# Fitting an antibody to an AMP-binding enzyme

How can antibody loops grip a surface where greasy side chains lie among charged ones, spread across helices, strands and loops? Covering nonpolar groups releases water, but burying a polar group without a partner is costly. The target posing this problem is an AMP-binding enzyme from Pseudomonadaceae, possibly just one domain of it. Every structure and outcome here is a computed prediction rather than a measurement.

Target sequence: MRRIDGVQDAAVRLQGEGDEACLVGYVETRAEGAPGRVQIRRALHLSLPHYMIPSRIVLLESLPKTPSGKIDRKRLPEPA

Starting antibody variable domains: VH: EVQLVESGAEVVKPGASVKMSCKASGYTDTNYYMHWIKQTPGQGLEWIGAIYLGNGRTSYTQKFKVKATLTSDKSSSTAYMQLSSLTSEDSAVYFCARDIRRLFGILEYWGQGTSVTVSS VL: DIVMTQSPASLTVSLGQRATISCRASKSLEAQGLNTLHWYQQRPGQPPKLLIYLGSHLASGVPARFNGSGSGTDFTLNIHPVEEEDAATYYCQHFDNYIGTFGSGTKLEIK

Co-folded model of the target and the binder:
């Protein structure tokens, strides 16, 4: 993920099935100075292929990691 | 349930243009892409382009950028494709397809196809 | 510029047996842990039908005898047990930068 002010990292995960299927973006933000929606969208467009741009954004203070330091997508929270 | 109904078969002369339509029903939301795919008899599938019904933004394979023009009418949930300067190589079945609403490029719903025959 | 190669171009399988269809891409189709490769079935005289999306997810109404697997550059569609209605041509497909590419297709015949 390309860094912008207040965005540390991001991950994408598939949620749902059929016509309810969507991509959820999990964006790690700094504890202070959370970025606005426009800044987050800009960062995602710079970092992701167009077909991976999420339709929903969840902000987290930290992304879960595996022991090797990779994002652990299985531990990402379910969005509401 | 979503249904895509394409316009009827066309028999046209070389050099002419043809405009076909694809009308979506069963879902009134326009937040999706309509894709167009060519299939020449006995051949595989060839992706032409797509249009976002919400704002008319388009994408085309380079081969079709001049040949095909995609437009839409979001009030009627209808997408259009115009093929210009027709030759015998344009004789094919043309499918419209809609992606899964929030997942670009996963073509869940397909029209029945529009047959175009270019004959001298 | 992604090249997608399907193999075999055609195969004949006995009723009840396993059909295995391969799709190989010239570069990895993985993005954000998702394999962005989709499979379609086209029976003669019909439009294509989505079978598998994102490598392994069954589309709505697709029977469990269809199975998608693989990752990165190498993907497989398995059909087991093969039934008479499975006689069709199967296509893999991917999008790169809003441009779609279909594989050349694999024709499955049942004997």
């Amino acid at each position: 993920m390309r860094r912008i002010d207040g965005v540390q990292d991001a991950a994408v995960r598939l949620q749902g099935e059929g016509d309810e299927a969507c991509l959820v973006g999990y964006v790690e933000t700094r504890a202070e100075g959370a970025p606005g929606r426009v800044q987050i969208r800009r960062a995602l467009h710079l970092s992701l292929p167009h077909y991976m741009i999420p339709s929903r954004i969840v902000l987290l203070e930290s992304l879960p990691k595996t022991p090797s330091g990779k994002i652990d997508r299985k531990r990402l929270p379910e969005p509401a | 349930e979503v249904q895509l109904v394409e316009s009827g078969a066309e028999v046209v002369k070389p050099g002419a243009s043809v405009k076909m339509s694809c009308k979506a029903s069963g879902y009134t939301d326009t937040n999706y892409y309509m894709h167009w795919i060519k299939q020449t008899p006995g051949q595989g599938l060839e992706w032409i382009g797509a249009i976002y019904l919400g704002n008319g933004r388009t994408s085309y394979t380079q081969k079709f950028k001049v040949k095909a023009t995609l437009t839409s009418d979001k009030s009627s949930s209808t997408a259009y494709m115009q093929l210009s300067s027709l030759t015998s190589e344009d004789s094919a079945v043309y499918f419209c397809a809609r992606d899964i609403r929030r997942l670009f490029g996963i073509l869940e719903y397909w029209g029945q196809g529009t047959s175009v025959t270019v004959s001298s | 510029d992604i090249v997608m190669t399907q193999s075999p171009a055609s195969l004949t399988v006995s009723l009840g047996q396993r059909a295995t269809i391969s799709c190989r891409a010239s570069k990895s189709l993985e993005a954000q842990g998702l394999n962005t490769l989709h499979w379609y079935q086209q029976r003669p005289g019909q439009p294509p039908k989505l079978l598998i999306y994102l490598g392994s997810h069954l589309a709505s109404g697709v029977p469990a005898r269809f199975n998608g697997s693989g990752s990165g550059t190498d993907f497989t569609l398995n059909i087991h047990p093969v039934e008479e209605e499975d006689a069709a041509t199967y296509y893999c497909q991917h999008f790169d930068n809003y441009i779609g590419t279909f594989g050349s297709g694999t024709k499955l015949e049942i004997k």

Numbering runs sequentially along each chain. Antibody residues are marked heavy or light, and all others belong to the target. The starting design, which has no reliable modelled pose, is the first running best.

## 1. What happens with heavy Ile100 to Gln, light Gln32 to Tyr, light His94 to Leu and light Tyr98 to Gln?

Predicted binding is reduced. Neither this variant nor the start settles into a dependable pose, so contacts cannot explain the loss.

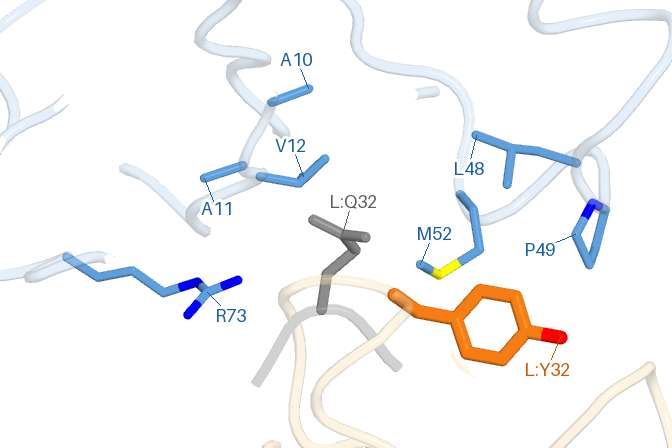
Light Gln32 to Tyr near target Val12, Leu48 and Met52, with the old side chain gray, the new one orange and target residues blue. In every panel, a dashed line is a polar contact in that particular model; only those that persist from model to model count as bonds in the text.

## 2. What does light Gln32 to Tyr do alone?

Predicted binding is essentially unchanged, and the start remains the running best. The aromatic ring in CDR-L1 leaves the pose unresolved. The previous loss therefore probably involves the other three substitutions.

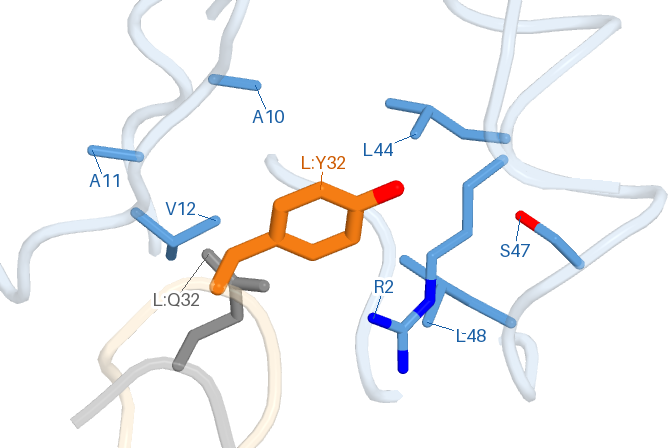
Light Gln32 to Tyr near target Val12, Leu44 and Leu48.

## 3. How do heavy Ile100 to Met, heavy Leu103 to Tyr, light Thr36 to Gln and light Tyr98 to Ser fare?

The modelled interaction gets weaker. These changes span CDR-H3, CDR-L1 and CDR-L3, and with the pose still uncertain, none can be singled out.

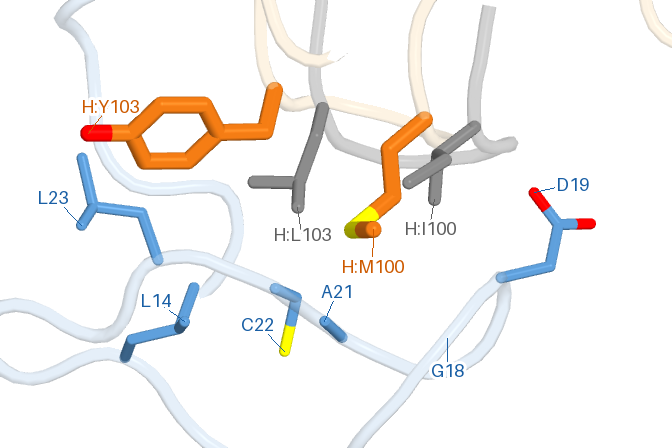
Heavy Leu103 to Tyr and heavy Ile100 to Met near target Leu14, Asp19 and Leu23.

## 4. What follows from light Gln32 to Leu?

Predicted binding is improved, and this variant becomes the running best. A credible pose emerges, with light Leu32 against Val12, Leu48, Met52 and Pro54. This nonpolar patch seems to suit a branched hydrocarbon better than a polar amide or a broad tyrosine ring.

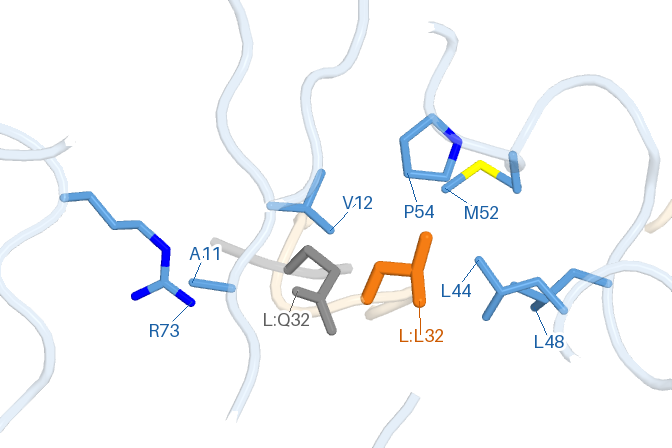
Light Gln32 to Leu among target Val12, Leu48, Met52 and Pro54.

## 5. What is the effect of heavy Tyr109 to Gly with light Leu34 to Ser?

The modelled interaction gets much weaker, and the pose becomes unreliable. In the running best, light Leu34 rests on Val12 and Leu23, while heavy Tyr109 only grazes Asp19. Serine may leave that greasy surface poorly covered, or glycine may loosen CDR-H3.

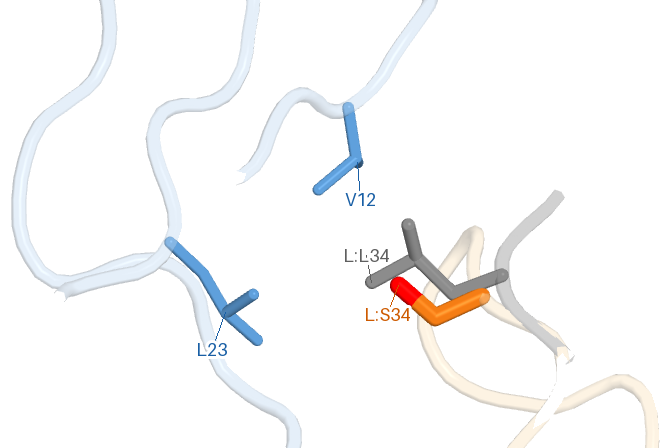
Light Leu34 to Ser beside target Val12 and Leu23, with the variant laid onto the earlier pose.

## 6. What does light Phe95 to Tyr do?

Predicted binding is reduced. Light Phe95, in CDR-L3, only brushes Tyr51, yet adding a hydroxyl leaves the pose in doubt. So marginal a contact does not explain the result.

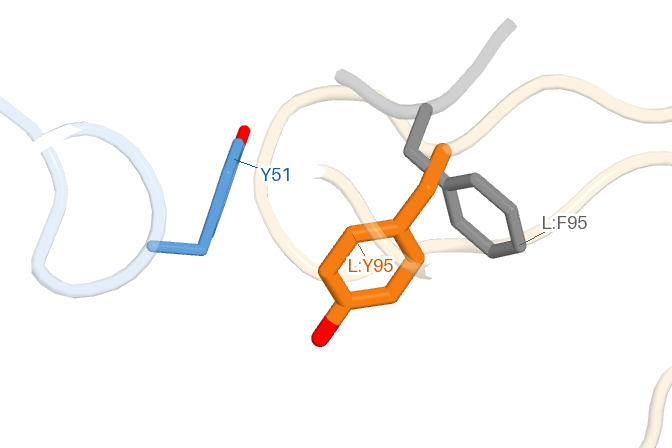
Light Phe95 to Tyr beside target Tyr51.

## 7. What comes of heavy Ile100 to His, heavy Arg102 to Leu, heavy Leu103 to Thr and light Tyr53 to Ser?

Predicted binding falls sharply, and no dependable pose remains. Beforehand, heavy Leu103 covers Leu14, Ala21, Cys22 and Leu23, and the framework residue light Tyr53 also leans on Leu14. Heavy Arg102 meets Cys22, and heavy Ile100 skims Gly18 and Asp19. Smaller, polar replacements around Leu14 plausibly cost nonpolar packing, though any of the four may contribute.

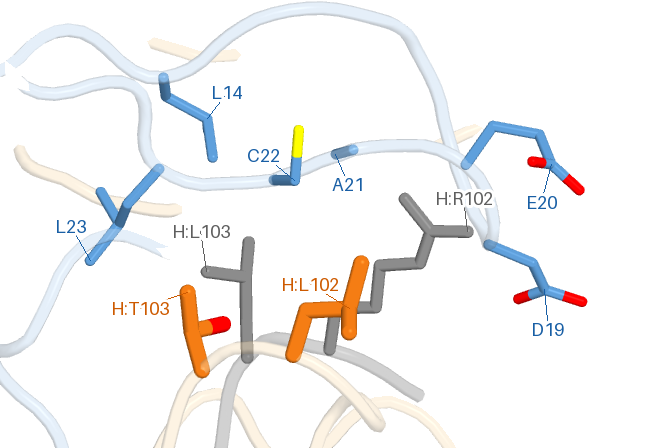
Heavy Leu103 to Thr and heavy Arg102 to Leu near target Leu14, Ala21, Cys22 and Leu23.

## 8. How does light Asn97 to Asp compare?

The modelled interaction holds about level, so the substitution is not kept. Light Asn97 has a backbone hydrogen bond to Tyr51, whereas aspartate only grazes His50 and Tyr51. Light Leu32 gains backbone hydrogen bonds with Val12 and Arg73 but leaves Met52 and Pro54, and these changes may cancel.

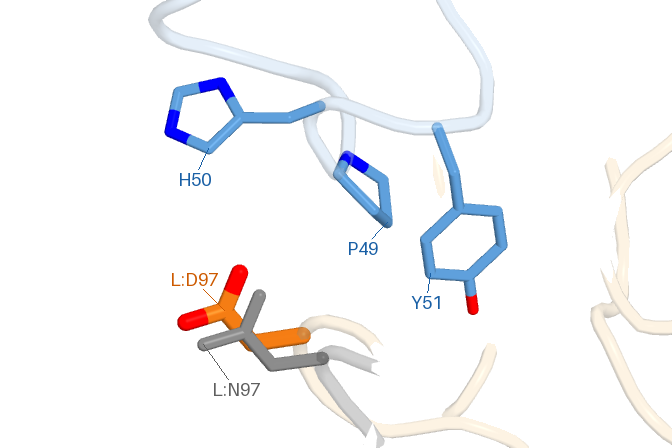
Light Asn97 to Asp near target Pro49, His50 and Tyr51.

## 9. What happens with light Ser56 to Tyr?

The modelled interaction gets stronger, giving a new running best. Neither side chain at this CDR-L2 position touches the target steadily. Elsewhere, light Leu32 gains backbone hydrogen bonds with Val12 and Arg73 and trades Met52 for Ser47, while CDR-H3 loses contact with Cys22. Those same bonds form in variant 8 with no net benefit, so the contacts leave this gain unexplained.

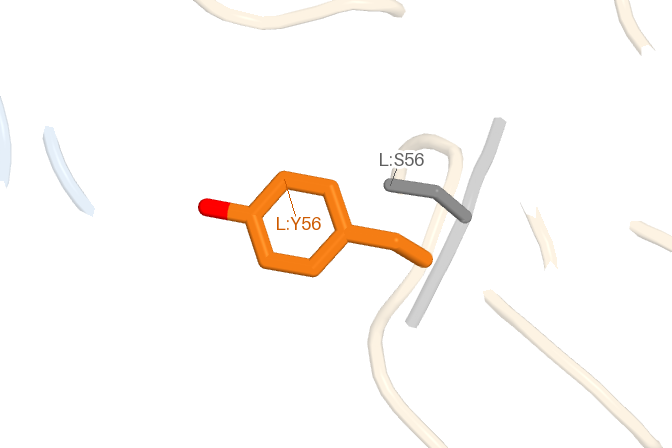
Light Ser56 to Tyr, with no target residue close enough to draw.

## 10. What do heavy Ile100 to Leu and light Leu34 to Ile do together?

Predicted binding is improved, and both are carried forward. Heavy Leu100 settles against Gly18, which isoleucine only skims. Light Ile34 keeps Val12 and Met52 but gives up Leu23, and heavy Arg102 and heavy Leu103 regain Cys22. Both substitutions preserve size and greasiness while moving a branch point, suggesting a better fit of shape, though neither is tested alone.

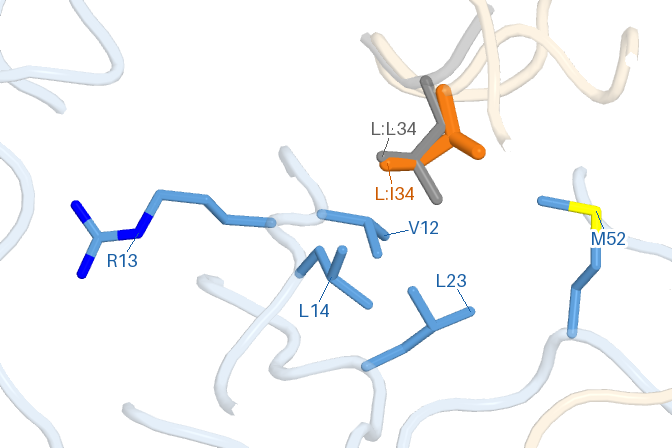
Light Leu34 to Ile near target Val12, Leu23 and Met52.

## 11. What is the result of heavy Arg101 to Asn?

Predicted binding is greatly reduced. Like the arginine, asparagine lies against Asp19, and it hydrogen-bonds to the backbone of Asp19 and Ala21. However, heavy Arg98 loses its salt bridge with Asp19, and heavy Arg102 and heavy Leu103 leave Cys22. The new bonds may hold CDR-H3 in an arrangement that costs its neighbours more than it gains.

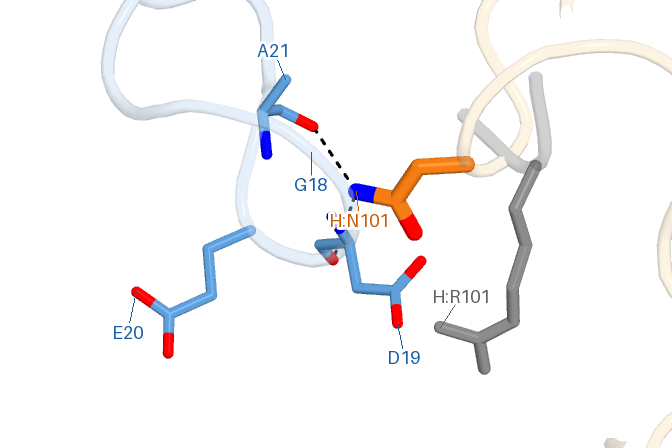
Heavy Arg101 to Asn beside target Asp19 and Ala21.

## 12. How does heavy Arg102 to Lys fare with light Tyr53 to Asp?

The modelled interaction gets far weaker. Heavy Lys102 keeps Cys22 and exchanges packing on Ala21 for a salt bridge with Glu20. Light Asp53 scarcely reaches Leu14, which the tyrosine covers, and light Leu32 loses its bond to Arg73. Putting a charge beside a leucine is a likely cost, although the two substitutions are not separated.

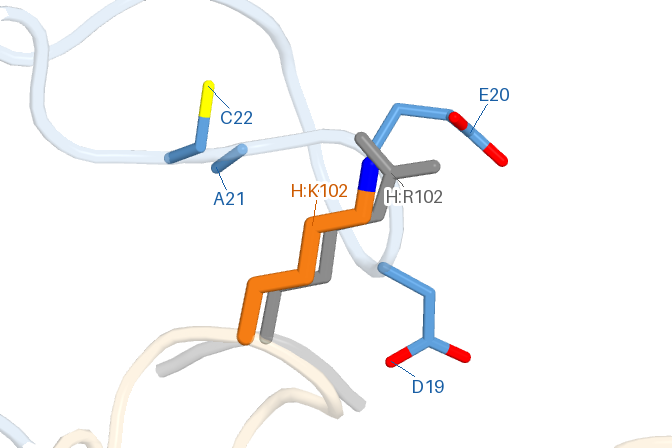
Heavy Arg102 to Lys near target Glu20, Ala21 and Cys22.

## 13. What about light Leu32 to Met, light Ile34 to Lys, light Thr36 to Ser and light Asn97 to Asp?

Predicted binding drops steeply, and the pose is no longer trustworthy. In the running best, light Leu32 and light Ile34 share Val12, and light Ile34 and light Thr36 share Met52. Lysine would bring a charge into this greasy cluster, making it a suspect. Light Asp97 is neutral in variant 8, which points toward the CDR-L1 changes.

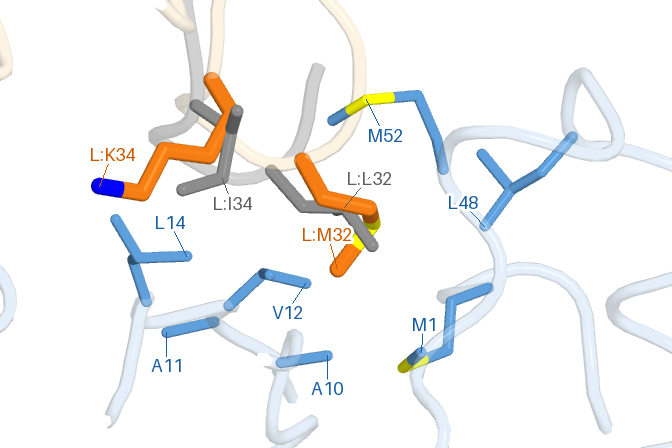
Light Leu32 to Met and light Ile34 to Lys near target Val12, Leu48 and Met52.

## 14. What follows from heavy Arg101 to Pro, light Ala31 to Ile, light Gly33 to Tyr and light Phe95 to Tyr?

The modelled interaction gets stronger, and all four enter the running best. Where glycine barely reaches Arg73, light Tyr33 lies across Asp9, Ala10, Ala11, Lys65 and Ile71, hydrogen-bonding to Asp9 and making a backbone bond to Arg73. Light Ile31 turns glancing contacts into packing on Leu48 and Pro49, and light Tyr56 now hydrogen-bonds to Arg73.

Heavy Pro101 stays against Asp19 without the arginine's backbone bond, so a positive charge appears dispensable there. Light Tyr95, unfavourable alone earlier, loses a backbone bond to Tyr51 and may simply be a passenger.

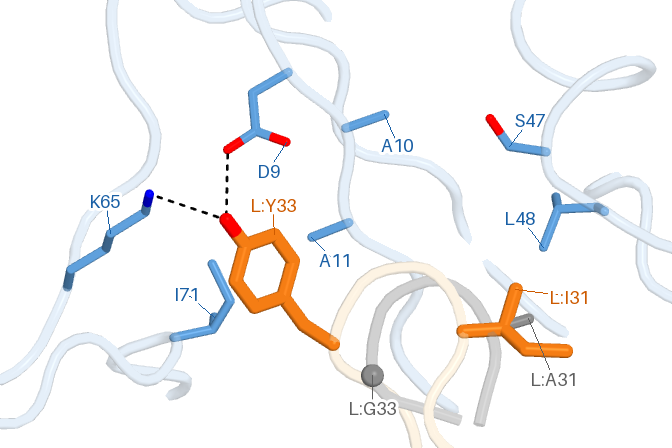
Light Gly33 to Tyr and light Ala31 to Ile near target Asp9, Leu48, Lys65 and Ile71.

## 15. What does light Tyr98 to Trp do?

Predicted binding stays about the same, and tyrosine is retained. Both rings rest on Tyr51, and tryptophan also reaches His50. The extra aromatic surface apparently adds little here.

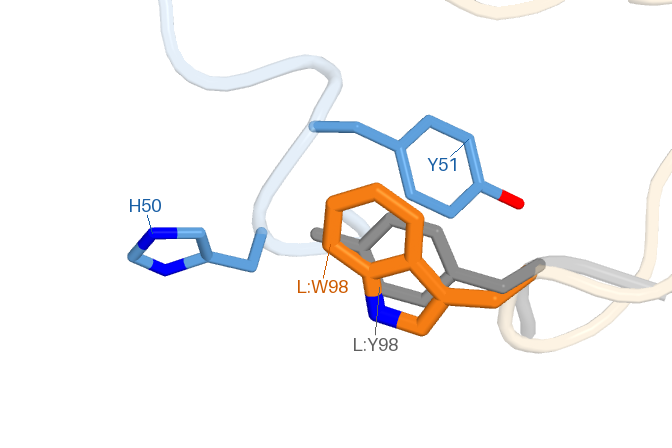
Light Tyr98 to Trp beside target His50 and Tyr51.

## 16. What happens with light Ile34 to Tyr?

The modelled interaction gets much weaker. Tyrosine extends beyond Val12 to Leu23, Leu48 and Met52, and hydrogen-bonds to the Met52 backbone. But the pose shifts, parting heavy Leu103 from Cys22, light Ile31 from Pro49 and light Leu32 from Ala10. The ring is probably too bulky, making its own contacts at the expense of others.

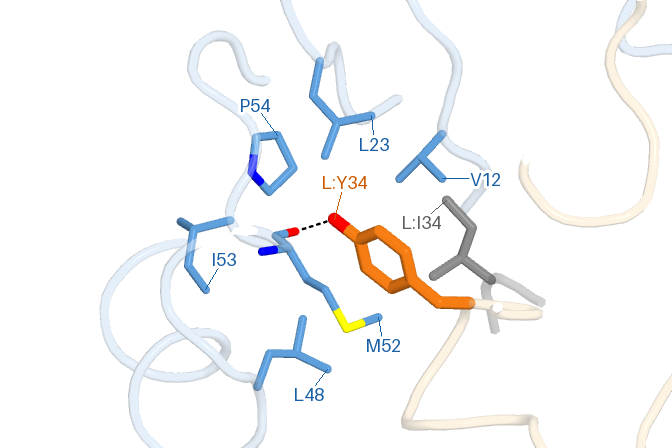
Light Ile34 to Tyr near target Val12, Leu23, Leu48 and Met52, with the old binder laid onto the new pose.

## 17. What is the effect of light Tyr33 to Gly?

Predicted binding is greatly reduced. Glycine gives up the ring's packing and the hydrogen bonds to Asp9 and Arg73. Light Ile31 also slips from Leu48, and light Leu32 from Ala10 and Ala11. This single reversal shows that light Tyr33 matters to variant 14, probably both by covering the target and by steadying its loop.

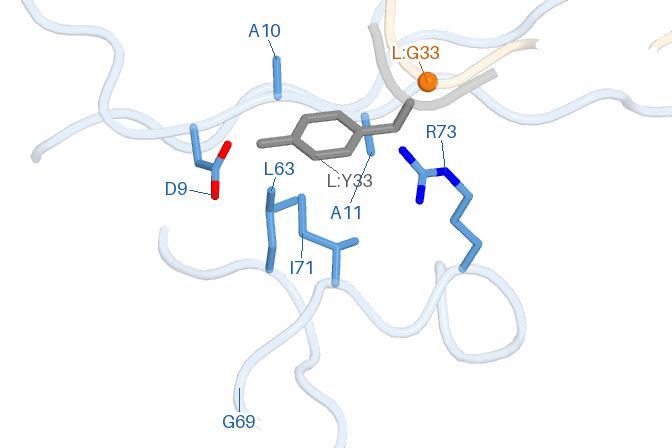
Light Tyr33 to Gly near target Asp9, Ala10, Ile71 and Arg73.

## What this target wants from a binder

Variant 14 is the best design overall, with a confidently modelled interface and predicted binding far stronger than at the start. It carries heavy Leu100 and Pro101, and light Ile31, Leu32, Tyr33, Ile34, Tyr56 and Tyr95.

Final sequences: VH: EVQLVESGAEVVKPGASVKMSCKASGYTDTNYYMHWIKQTPGQGLEWIGAIYLGNGRTSYTQKFKVKATLTSDKSSSTAYMQLSSLTSEDSAVYFCARDLPRLFGILEYWGQGTSVTVSS VL: DIVMTQSPASLTVSLGQRATISCRASKSLEILYINTLHWYQQRPGQPPKLLIYLGYHLASGVPARFNGSGSGTDFTLNIHPVEEEDAATYYCQHYDNYIGTFGSGTKLEIK

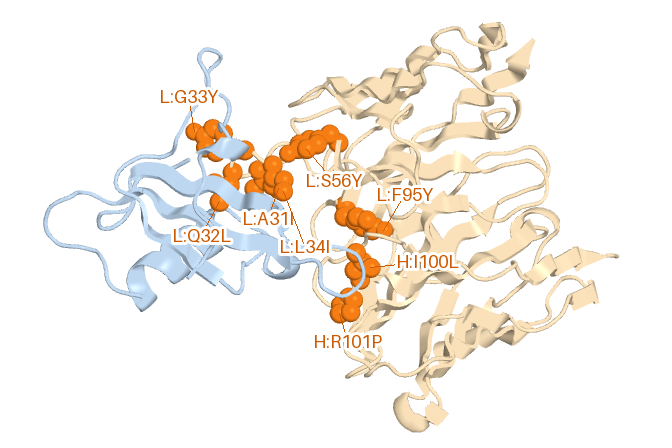
The final complex, with the target pale blue, the binder pale orange and side chains that differ from the start shown as orange spheres.

The predictions favor an interface built around CDR-L1. The clearest preferences are leucine at light 32, against Val12 and Leu48, and tyrosine at light 33, whose ring packs while its hydroxyl is the likely partner for Asp9. Branched nonpolar residues suit light 31 and light 34, and tyrosine at light 56 helps and ends up beside Arg73.

With less direct evidence, they favor keeping Leu14 covered by heavy Leu103 and light Tyr53, leucine at heavy 100, the salt bridge from heavy Arg98 to Asp19, and an aromatic ring at light 98 against Tyr51.

They disfavor tyrosine at light 34, glycine at light 33 and asparagine at heavy 101, as well as combinations that put polar or charged side chains against Val12 or Leu14. An added hydrogen bond or salt bridge is no guarantee of better predicted binding when the surrounding packing suffers.